Mutating a minibinder against a bacterial DUF721 domain

The target was a bacterial DUF721 domain-containing protein.

Target sequence: MQPLRQGDILKRLRHAGIAGPVQASLVLDAFRLYVRSEFPEVTADECEPLFVRGTVLVVRSTNPALMQRLRDQEADITDYINRACGGQVERLQFRAN

Starting minibinder sequence: SAEIERRKIIFDARMQKLYNALKSSILSPKQKKKLMKIIRELIRDFRAEIKELEREEAAEANQ

Structure prediction before any mutation:
């Protein structure tokens, strides 16, 4: 018997037709964890991931300095998210609301 | 054994991510039901895998 792997879990999610929504949820959670770890002074009110559209994670932020730091770290953030949950996030977009 | 414990730690981390998805508003109630079914199946399969590994270790210890 082969040990269960992350790829096996993803296959089951696809067969059930829910891989997309589950991955989107995991992507949002991974982004929240990154921000909490790297910017512990930032509150959830100041920065909240909204949704994933294609390869773009859309983030609402009310903190301009934080937005610039996140833009500067885009490659690190997308690498973290994709390693943590197998997503295909390539870019961040920011909205005021 | 150390291998079995390592497999348990990895599996638990993977299940925690799926449990977090159950709490999400992104999934509909129907999608959450499907996810819960998959989680139950994964736990059942993992427990069977661990039980088989424990039998194999016990059999080797009796040689």
């Amino acid at each position: 018997m082969q040990p269960l792997r992350q790829g096996d879990i993803l296959k089951r999610l696809r067969h059930a037709g829910i891989a997309g929504p589950v991955q989107a949820s995991l992507v949002l959670d991974a982004f929240r964890l990154y921000v909490r770890s790297e910017f512990p002074e930032v509150t959830a009110d100041e920065c909240e991931p909204l949704f994933v559209r294609g390869t773009v994670l859309v983030v609402r932020s009310t903190n301009p300095a934080l937005m610039q730091r996140l833009r500067d770290q885009e490659a690190d953030i997308t690498d973290y998210i994709n390693r943590a949950c197998g997503g295909q996030v390539e870019r961040l977009q920011f909205r005021a609301n | 054994s150390a291998e079995i414990e390592r497999r348990k730690i990895i599996f638990d981390a993977r299940m925690q991510k799926l449990y977090n998805a159950l709490k999400s508003s992104i999934l509909s109630p129907k999608q959450k039901k499907k996810l819960m079914k998959i989680i139950r199946e994964l736990i059942r399969d993992f427990r069977a895998e661990i039980k088989e590994l424990e039998r194999e270790e016990a059999a080797e210890a009796n040689q």

All structures and outcomes described here were predicted by computation, and none was measured in an experiment.

Round 1 introduced K17N + A21I + L27I, which was predicted to destabilize the complex severely. Binder K17, in the first helix, had hydrogen-bonded to the backbone of target A84, while binder A21 grazed target V22 and S25, and loop residue L27 lay against target P21 and V22. The variant could not be placed reliably on the target, so its new contacts were unknown. Asparagine may have been too short to reach A84, or isoleucine too bulky for position 21. The starting design remained the running best.

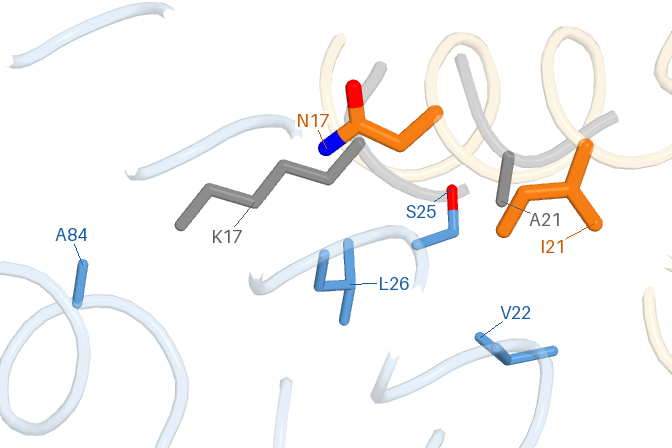
K17N and A21I near target V22, S25, L26 and A84, with old side chains in gray, new ones in orange and target residues in blue. Dashes in these pictures mark polar contacts in a single prediction; the text goes by what most predictions agree on, which may be fewer bonds.

Round 2 tested L18A + E41K, and the pair underperformed in silico by a wide margin. Binder L18 had only brushed target I9 and V22, and E41, in the second helix, had made marginal contact with target R12. Again no dependable binding geometry emerged. Alanine may have removed hydrophobic support between the binder's helices, and lysine would have brought a positive charge near R12. Neither mutation was kept.

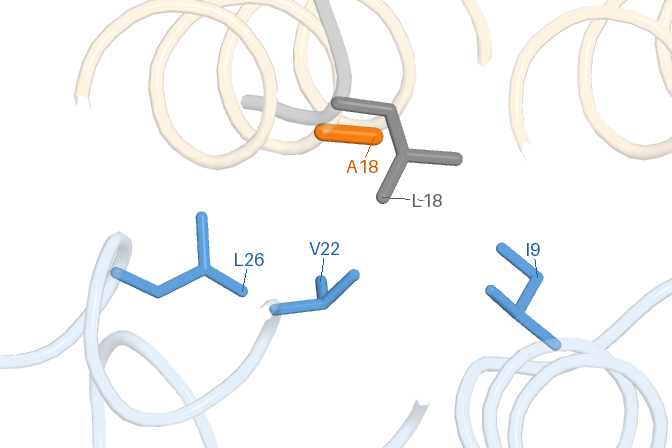
L18A near target I9, V22 and L26, with the variant overlaid on the earlier design's pose.

In round 3, I38M + L42I was predicted to weaken binding. Binder M38 reached target R12 and L13, as isoleucine had. Binder I42 still met target I9 and R12, but lost leucine's contact with target L4. Isoleucine branches closer to the backbone than leucine, which may have spoiled the fit, although methionine could have contributed too. The starting design stood.

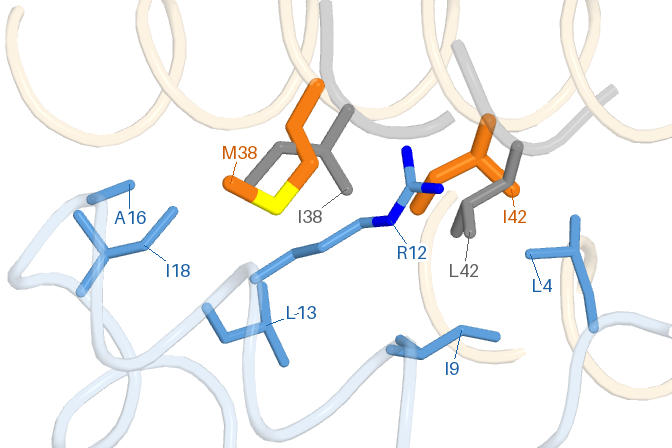
I38M and L42I beside target L4, I9, R12 and L13.

Round 4 brought R14W + E41S, which was predicted to stabilize the complex. Binder R14 had hydrogen-bonded to the backbone of target L4 and rested along target R5, Q6 and I9. Tryptophan gave up L4 and R5, retained Q6 and I9, and extended to target L26 and C85. Its broad ring plausibly covered this largely nonpolar patch better than a charged chain could. Meanwhile, binder S41 formed a hydrogen bond to target R12, which glutamate had only skimmed. Either change could have helped, and both entered the new running best.

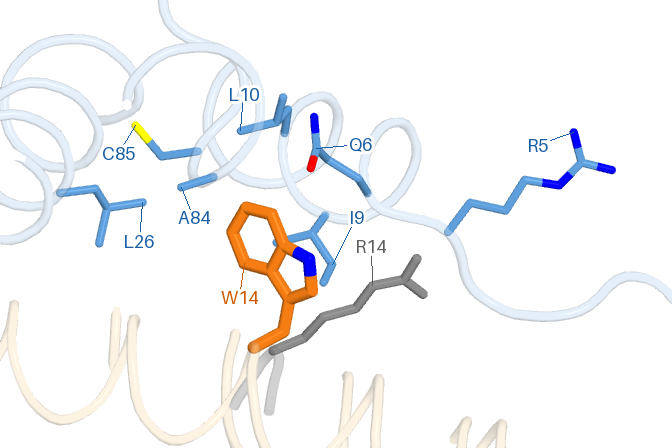
R14W among target R5, Q6, I9, L26 and C85.

Round 5 added L27I + Q31H + I38L, a set predicted to be tolerated, with essentially no net change. Binder I27 held on to target P21 and V22 and also touched target S25. Binder H31 kept target I18 but lost P21, and L38 kept target R12 and L13 but lost I18. Nearby, binder S24 gained a hydrogen bond to target S25, while binder I26 slipped off P21. These gains and losses may have balanced, and the result made L27I a less likely cause of the drop in round 1. The running best was unchanged.

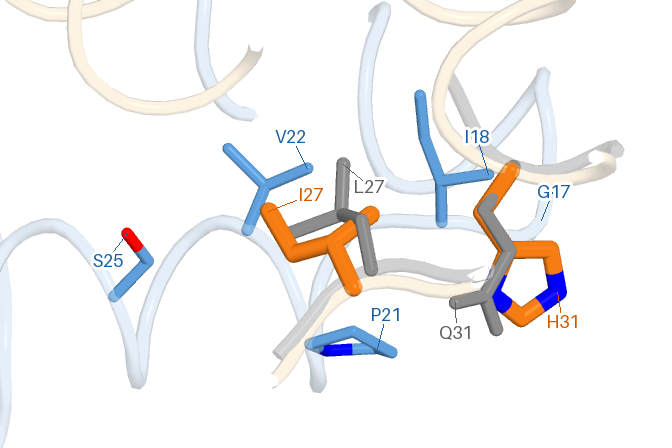
L27I and Q31H next to target I18, P21, V22 and S25.

The mutations of round 6, I9T + S25P + I38V, together outperformed the running best in silico. Binder positions 9 and 25 had no persistent contact with the target before or after. The smaller V38 retained target L13 while releasing target R12 and I18, so the contacts did not explain the improvement. Proline may have stiffened the binder's loop in a useful shape, or valine may have fitted more comfortably. All three were carried forward in the new running best.

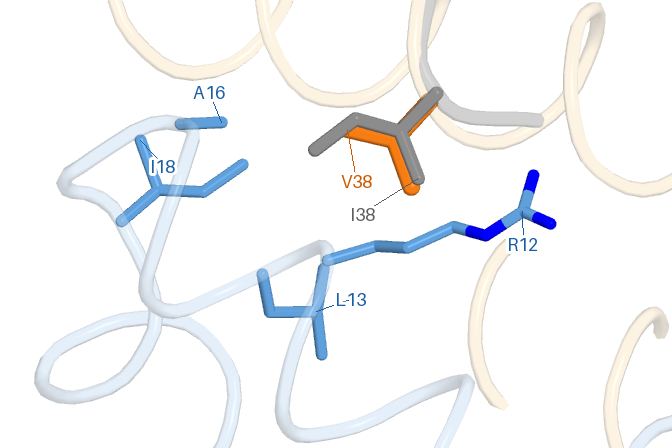
I38V facing target R12, L13, A16 and I18.

Round 7 tried D45P + F46K, which was predicted to be damaging. Proline removed the salt bridge between binder D45 and target R12 and, lacking a backbone NH, probably disturbed the second helix. Binder F46 had leaned on target L4, whereas lysine only glanced off target Q2 and L4. Binder L42 also lost target L4 and I9, and W14 lost target L26, though binder L18 gained target I9. The pair was discarded.

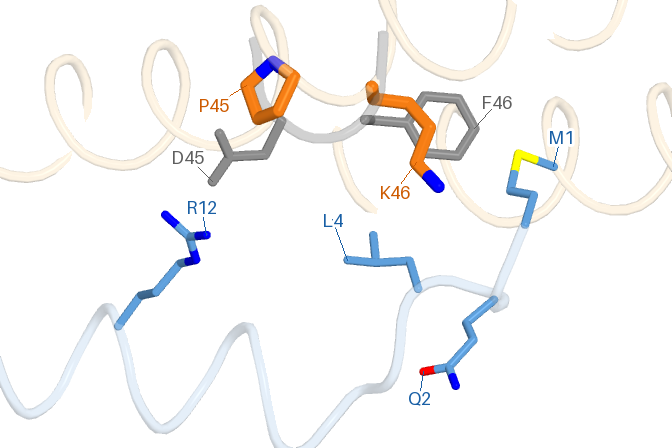
F46K and D45P near target M1, Q2, L4 and R12.

With S24Y + L35F + E52Y, round 8 was predicted to weaken binding greatly. Yet each new ring gained contact. Binder Y24, replacing a serine that just reached target S25, spread over target S25, L28, D29 and R32 and hydrogen-bonded to R32. Binder F35 added target L13 to leucine's partners, I18 and V22, and Y52 settled against target M1. Elsewhere, binder L18 and A21 gained contacts, but W14 lost target L26 and C85, and Q31 lost target P21. The added bulk may have shifted the binder out of a better fit, and the mutations were dropped.

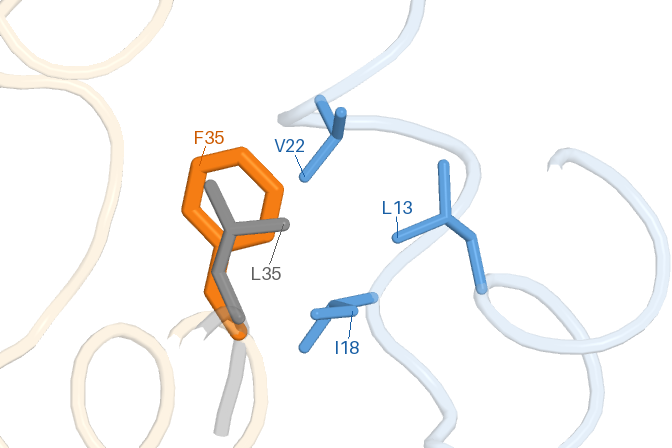
L35F against target L13, I18 and V22.

Round 9 combined D12G + M36R + K51A and was predicted to leave binding about the same. None of these binder positions, one in the first helix and two in the second, engaged the target steadily in either form. That probably explained why sizeable changes in charge and volume had so little effect. The running best stayed in place.

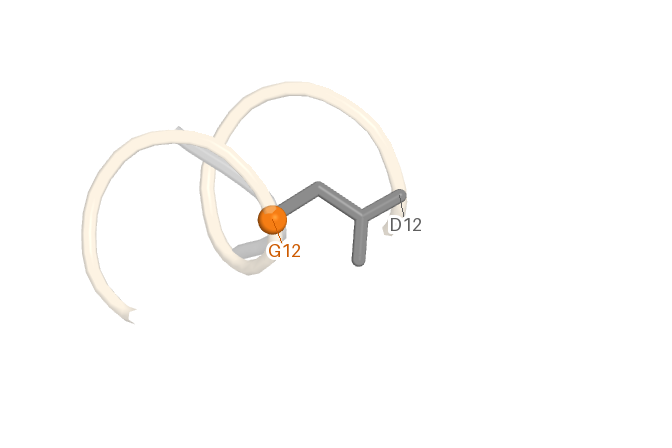
D12G on the binder, with no target residue close enough to be drawn.

In round 10, S24A + L35A was predicted to be severely damaging. Binder A24 skimmed target S25 just as serine had. Binder A35, however, lost target V22 and scarcely reached target I18, probably leaving a hydrophobic gap. The surrounding contacts rearranged as well: binder A21 moved against target S25 and L26 and made a backbone hydrogen bond to S25, while binder I26 lost target P21 and L28, and W14 lost target L26. Neither alanine was retained.

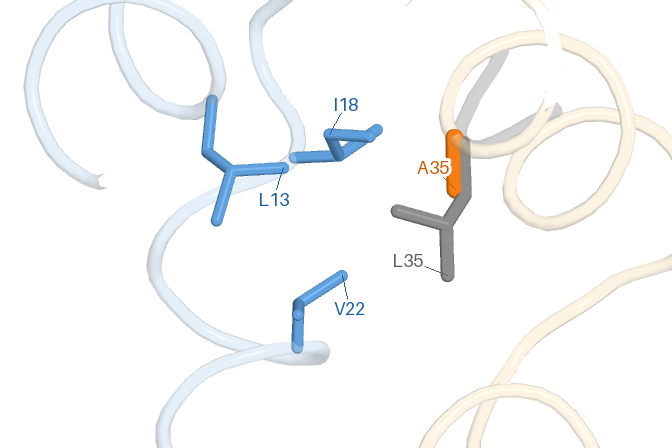
L35A opposite target L13, I18 and V22.

Round 11, L35I + F46L + E49K, fell far below the running best in silico. Binder I35 still met target I18 and V22, but L46 no longer held target L4. Binder E49 had lain along target M1 and P3 and hydrogen-bonded to the backbone of L4. Lysine, which cannot accept a hydrogen bond from a backbone NH, kept only a faint touch on M1. Binder W14 shifted from target C85 toward L10 and L13, K17 traded its bond to target A84 for contact with L26, and binder I26 lost target P21. With losses so widespread, no single mutation could be blamed, and none was kept.

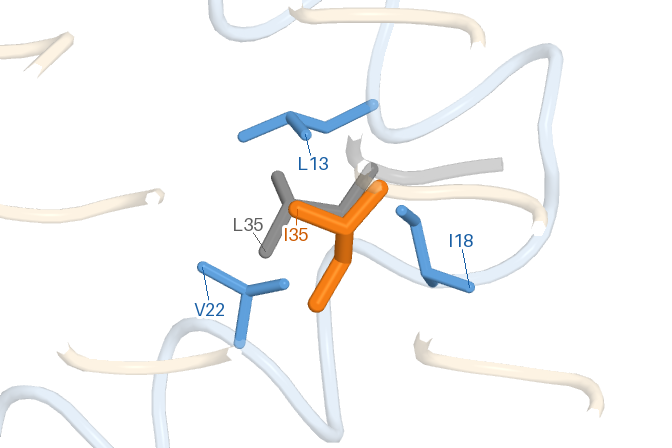
L35I alongside target L13, I18 and V22.

Round 12 made K34I + L42M + F46R, which was predicted to destabilize the complex. Binder I34 touched target I18 as lysine had, and M42 preserved leucine's contacts with target L4, I9 and R12. Binder R46 lost target L4, and V38 lost target L13, although S24 gained a hydrogen bond to target S25. Like lysine and leucine before it, arginine did not reproduce the contact of F46, suggesting that the aromatic ring suited L4. The running best was retained.

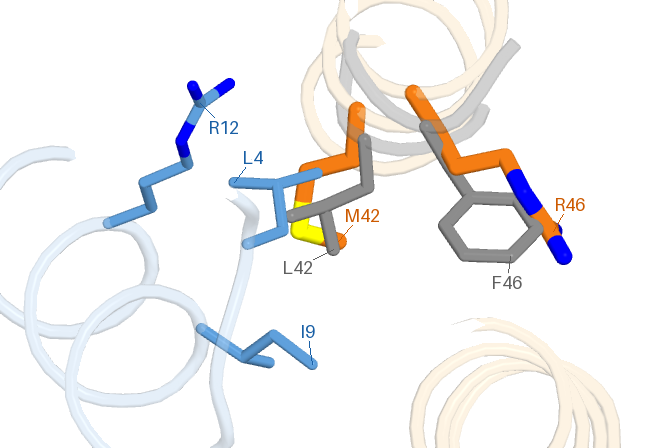
L42M and F46R near target L4, I9 and R12.

For round 13, the mutations were I10T + W14R + I26L, and they underperformed in silico. Binder position 10 stayed clear of the target. Binder R14 recovered its original contacts, including the bond to the backbone of target L4, but surrendered target L26 and C85. In the binder's loop, L26 kept target A24 and S25 while losing P21 and L28. Binder F11 also lost target L4, and Q31 lost P21. Reduced nonpolar coverage was a plausible cause, and the variant was set aside.

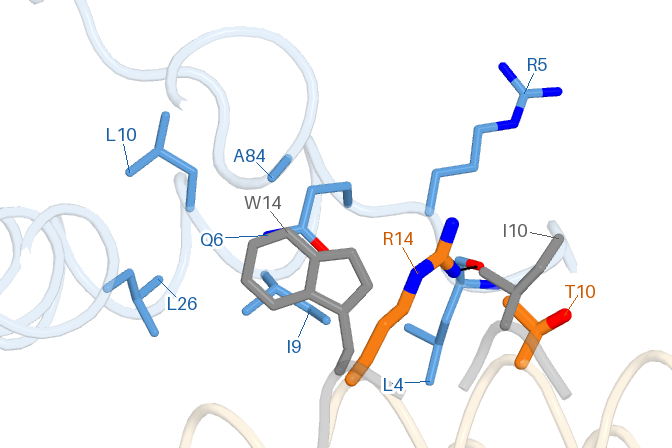
W14R and I10T near target L4, R5, Q6, I9 and L26.

R7K + W14L, in round 14, was predicted to weaken binding. Binder R7, early in the first helix, had rested on target P3, a contact that lysine did not sustain. Binder L14 retained target I9 but lost Q6, L26 and C85. Being hydrophobic was apparently not enough at position 14, where tryptophan's size let it span the patch. Both mutations were rejected.

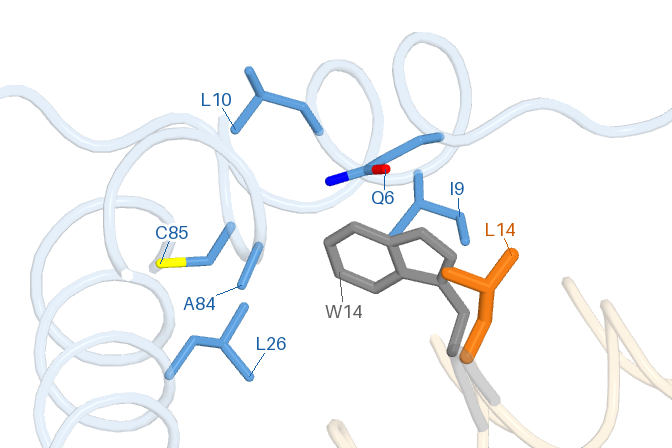
W14L among target Q6, I9, L26 and C85.

Round 15 paired L27M + L35Q, with a large predicted destabilization of the complex. Binder M27 still met target P21 and V22, and Q35 still met target I18 and V22, so the contact partners offered no explanation. Burying glutamine's polar amide against nonpolar side chains may have been costly, though methionine's share was unknown. The running best did not change.

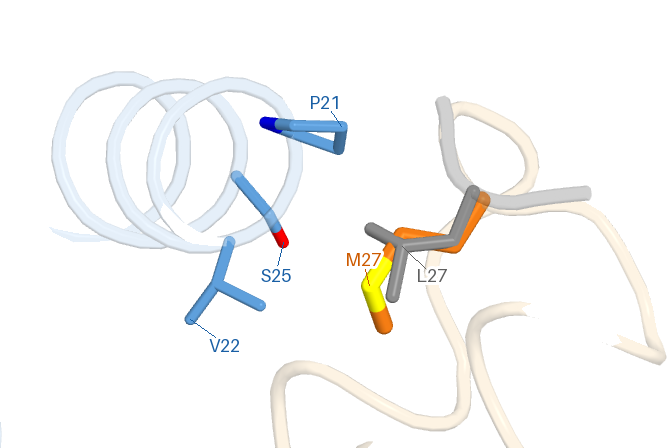
L27M beside target P21, V22 and S25.

Round 16 examined Q31Y + K34S + L42F, which underperformed in silico. Each binder position kept its target partners: I18 and P21 for Y31, I18 for S34, and L4, I9 and R12 for F42. Binder W14, L18 and S24 picked up contacts, but I26 came away from target P21 and L28. The larger rings may have nudged the loop out of position, and the set was not adopted.

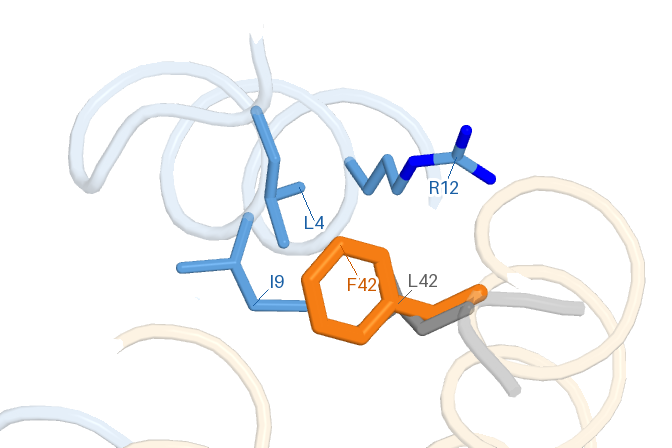
L42F next to target L4, I9 and R12.

In round 17, W14R + S41E + E52R was predicted to be damaging. Binder R14 touched only target I9 this time, and E41 exchanged serine's hydrogen bond to target R12 for a marginal contact. Binder R52 gained a firmer touch on target M1, but R7 lost target P3, L42 lost target L4, and E49 lost its bond to the L4 backbone. Reversing both round 4 mutations was thus consistent with their earlier predicted benefit, though E52R clouded the comparison. The variant was not kept.

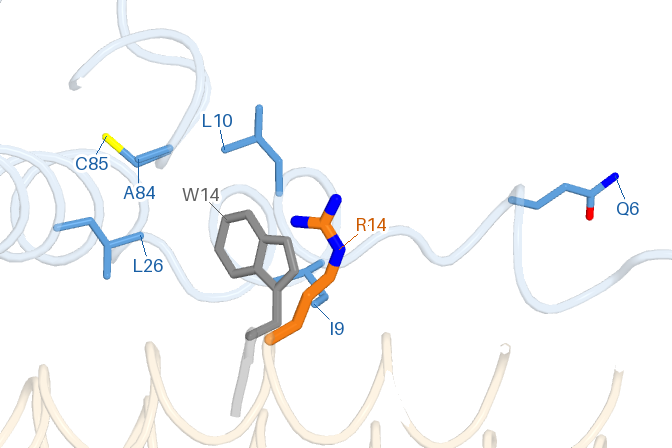
W14R near target Q6, I9, L26 and C85.

The best design overall came from round 6 and carried I9T + R14W + S25P + I38V + E41S. It outperformed the starting design in silico, and its interface was predicted with confidence.

Final minibinder sequence: SAEIERRKTIFDAWMQKLYNALKSPILSPKQKKKLMKVIRSLIRDFRAEIKELEREEAAEANQ

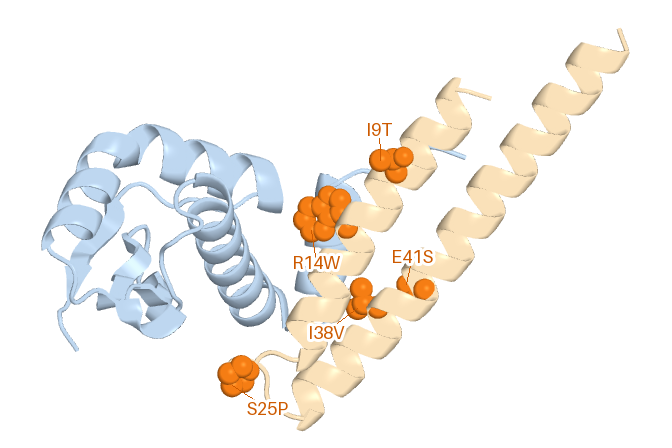
The final complex, with the target in pale blue, the binder in pale orange and the side chains that differ from the start as orange spheres.

Because mutations always came in groups, the preferences of individual positions remained inferences. The predictions favored a large aromatic residue at binder position 14, spanning target Q6, I9, L26 and C85, with binder K17 bonding to the backbone of target A84. They also favored aliphatic side chains at binder I26, L27, L35 and V38, which together covered the nonpolar surface formed by target L13, I18, P21, V22 and L28, flanked by binder Q31 and K34. Around target M1, P3 and L4, the preferred design used binder R7, the nonpolar F11, L42 and F46, and E49 for a backbone hydrogen bond. Target R12 was met by a hydrogen bond from binder S41 and a salt bridge from D45.

The predictions argued most strongly against replacing binder L35, since every variant with a larger, smaller, differently branched or polar residue there fared far worse. They also disfavored variants that replaced binder W14, L42 or F46, put proline in the second helix, placed lysine at position 41 or 49, or altered the first helix at positions 17, 18 and 21. Binder positions away from the target, such as 12, 36 and 51, appeared permissive. Overall, the predictions favored a close fit to this target's nonpolar patches over added bulk or extra contacts for their own sake.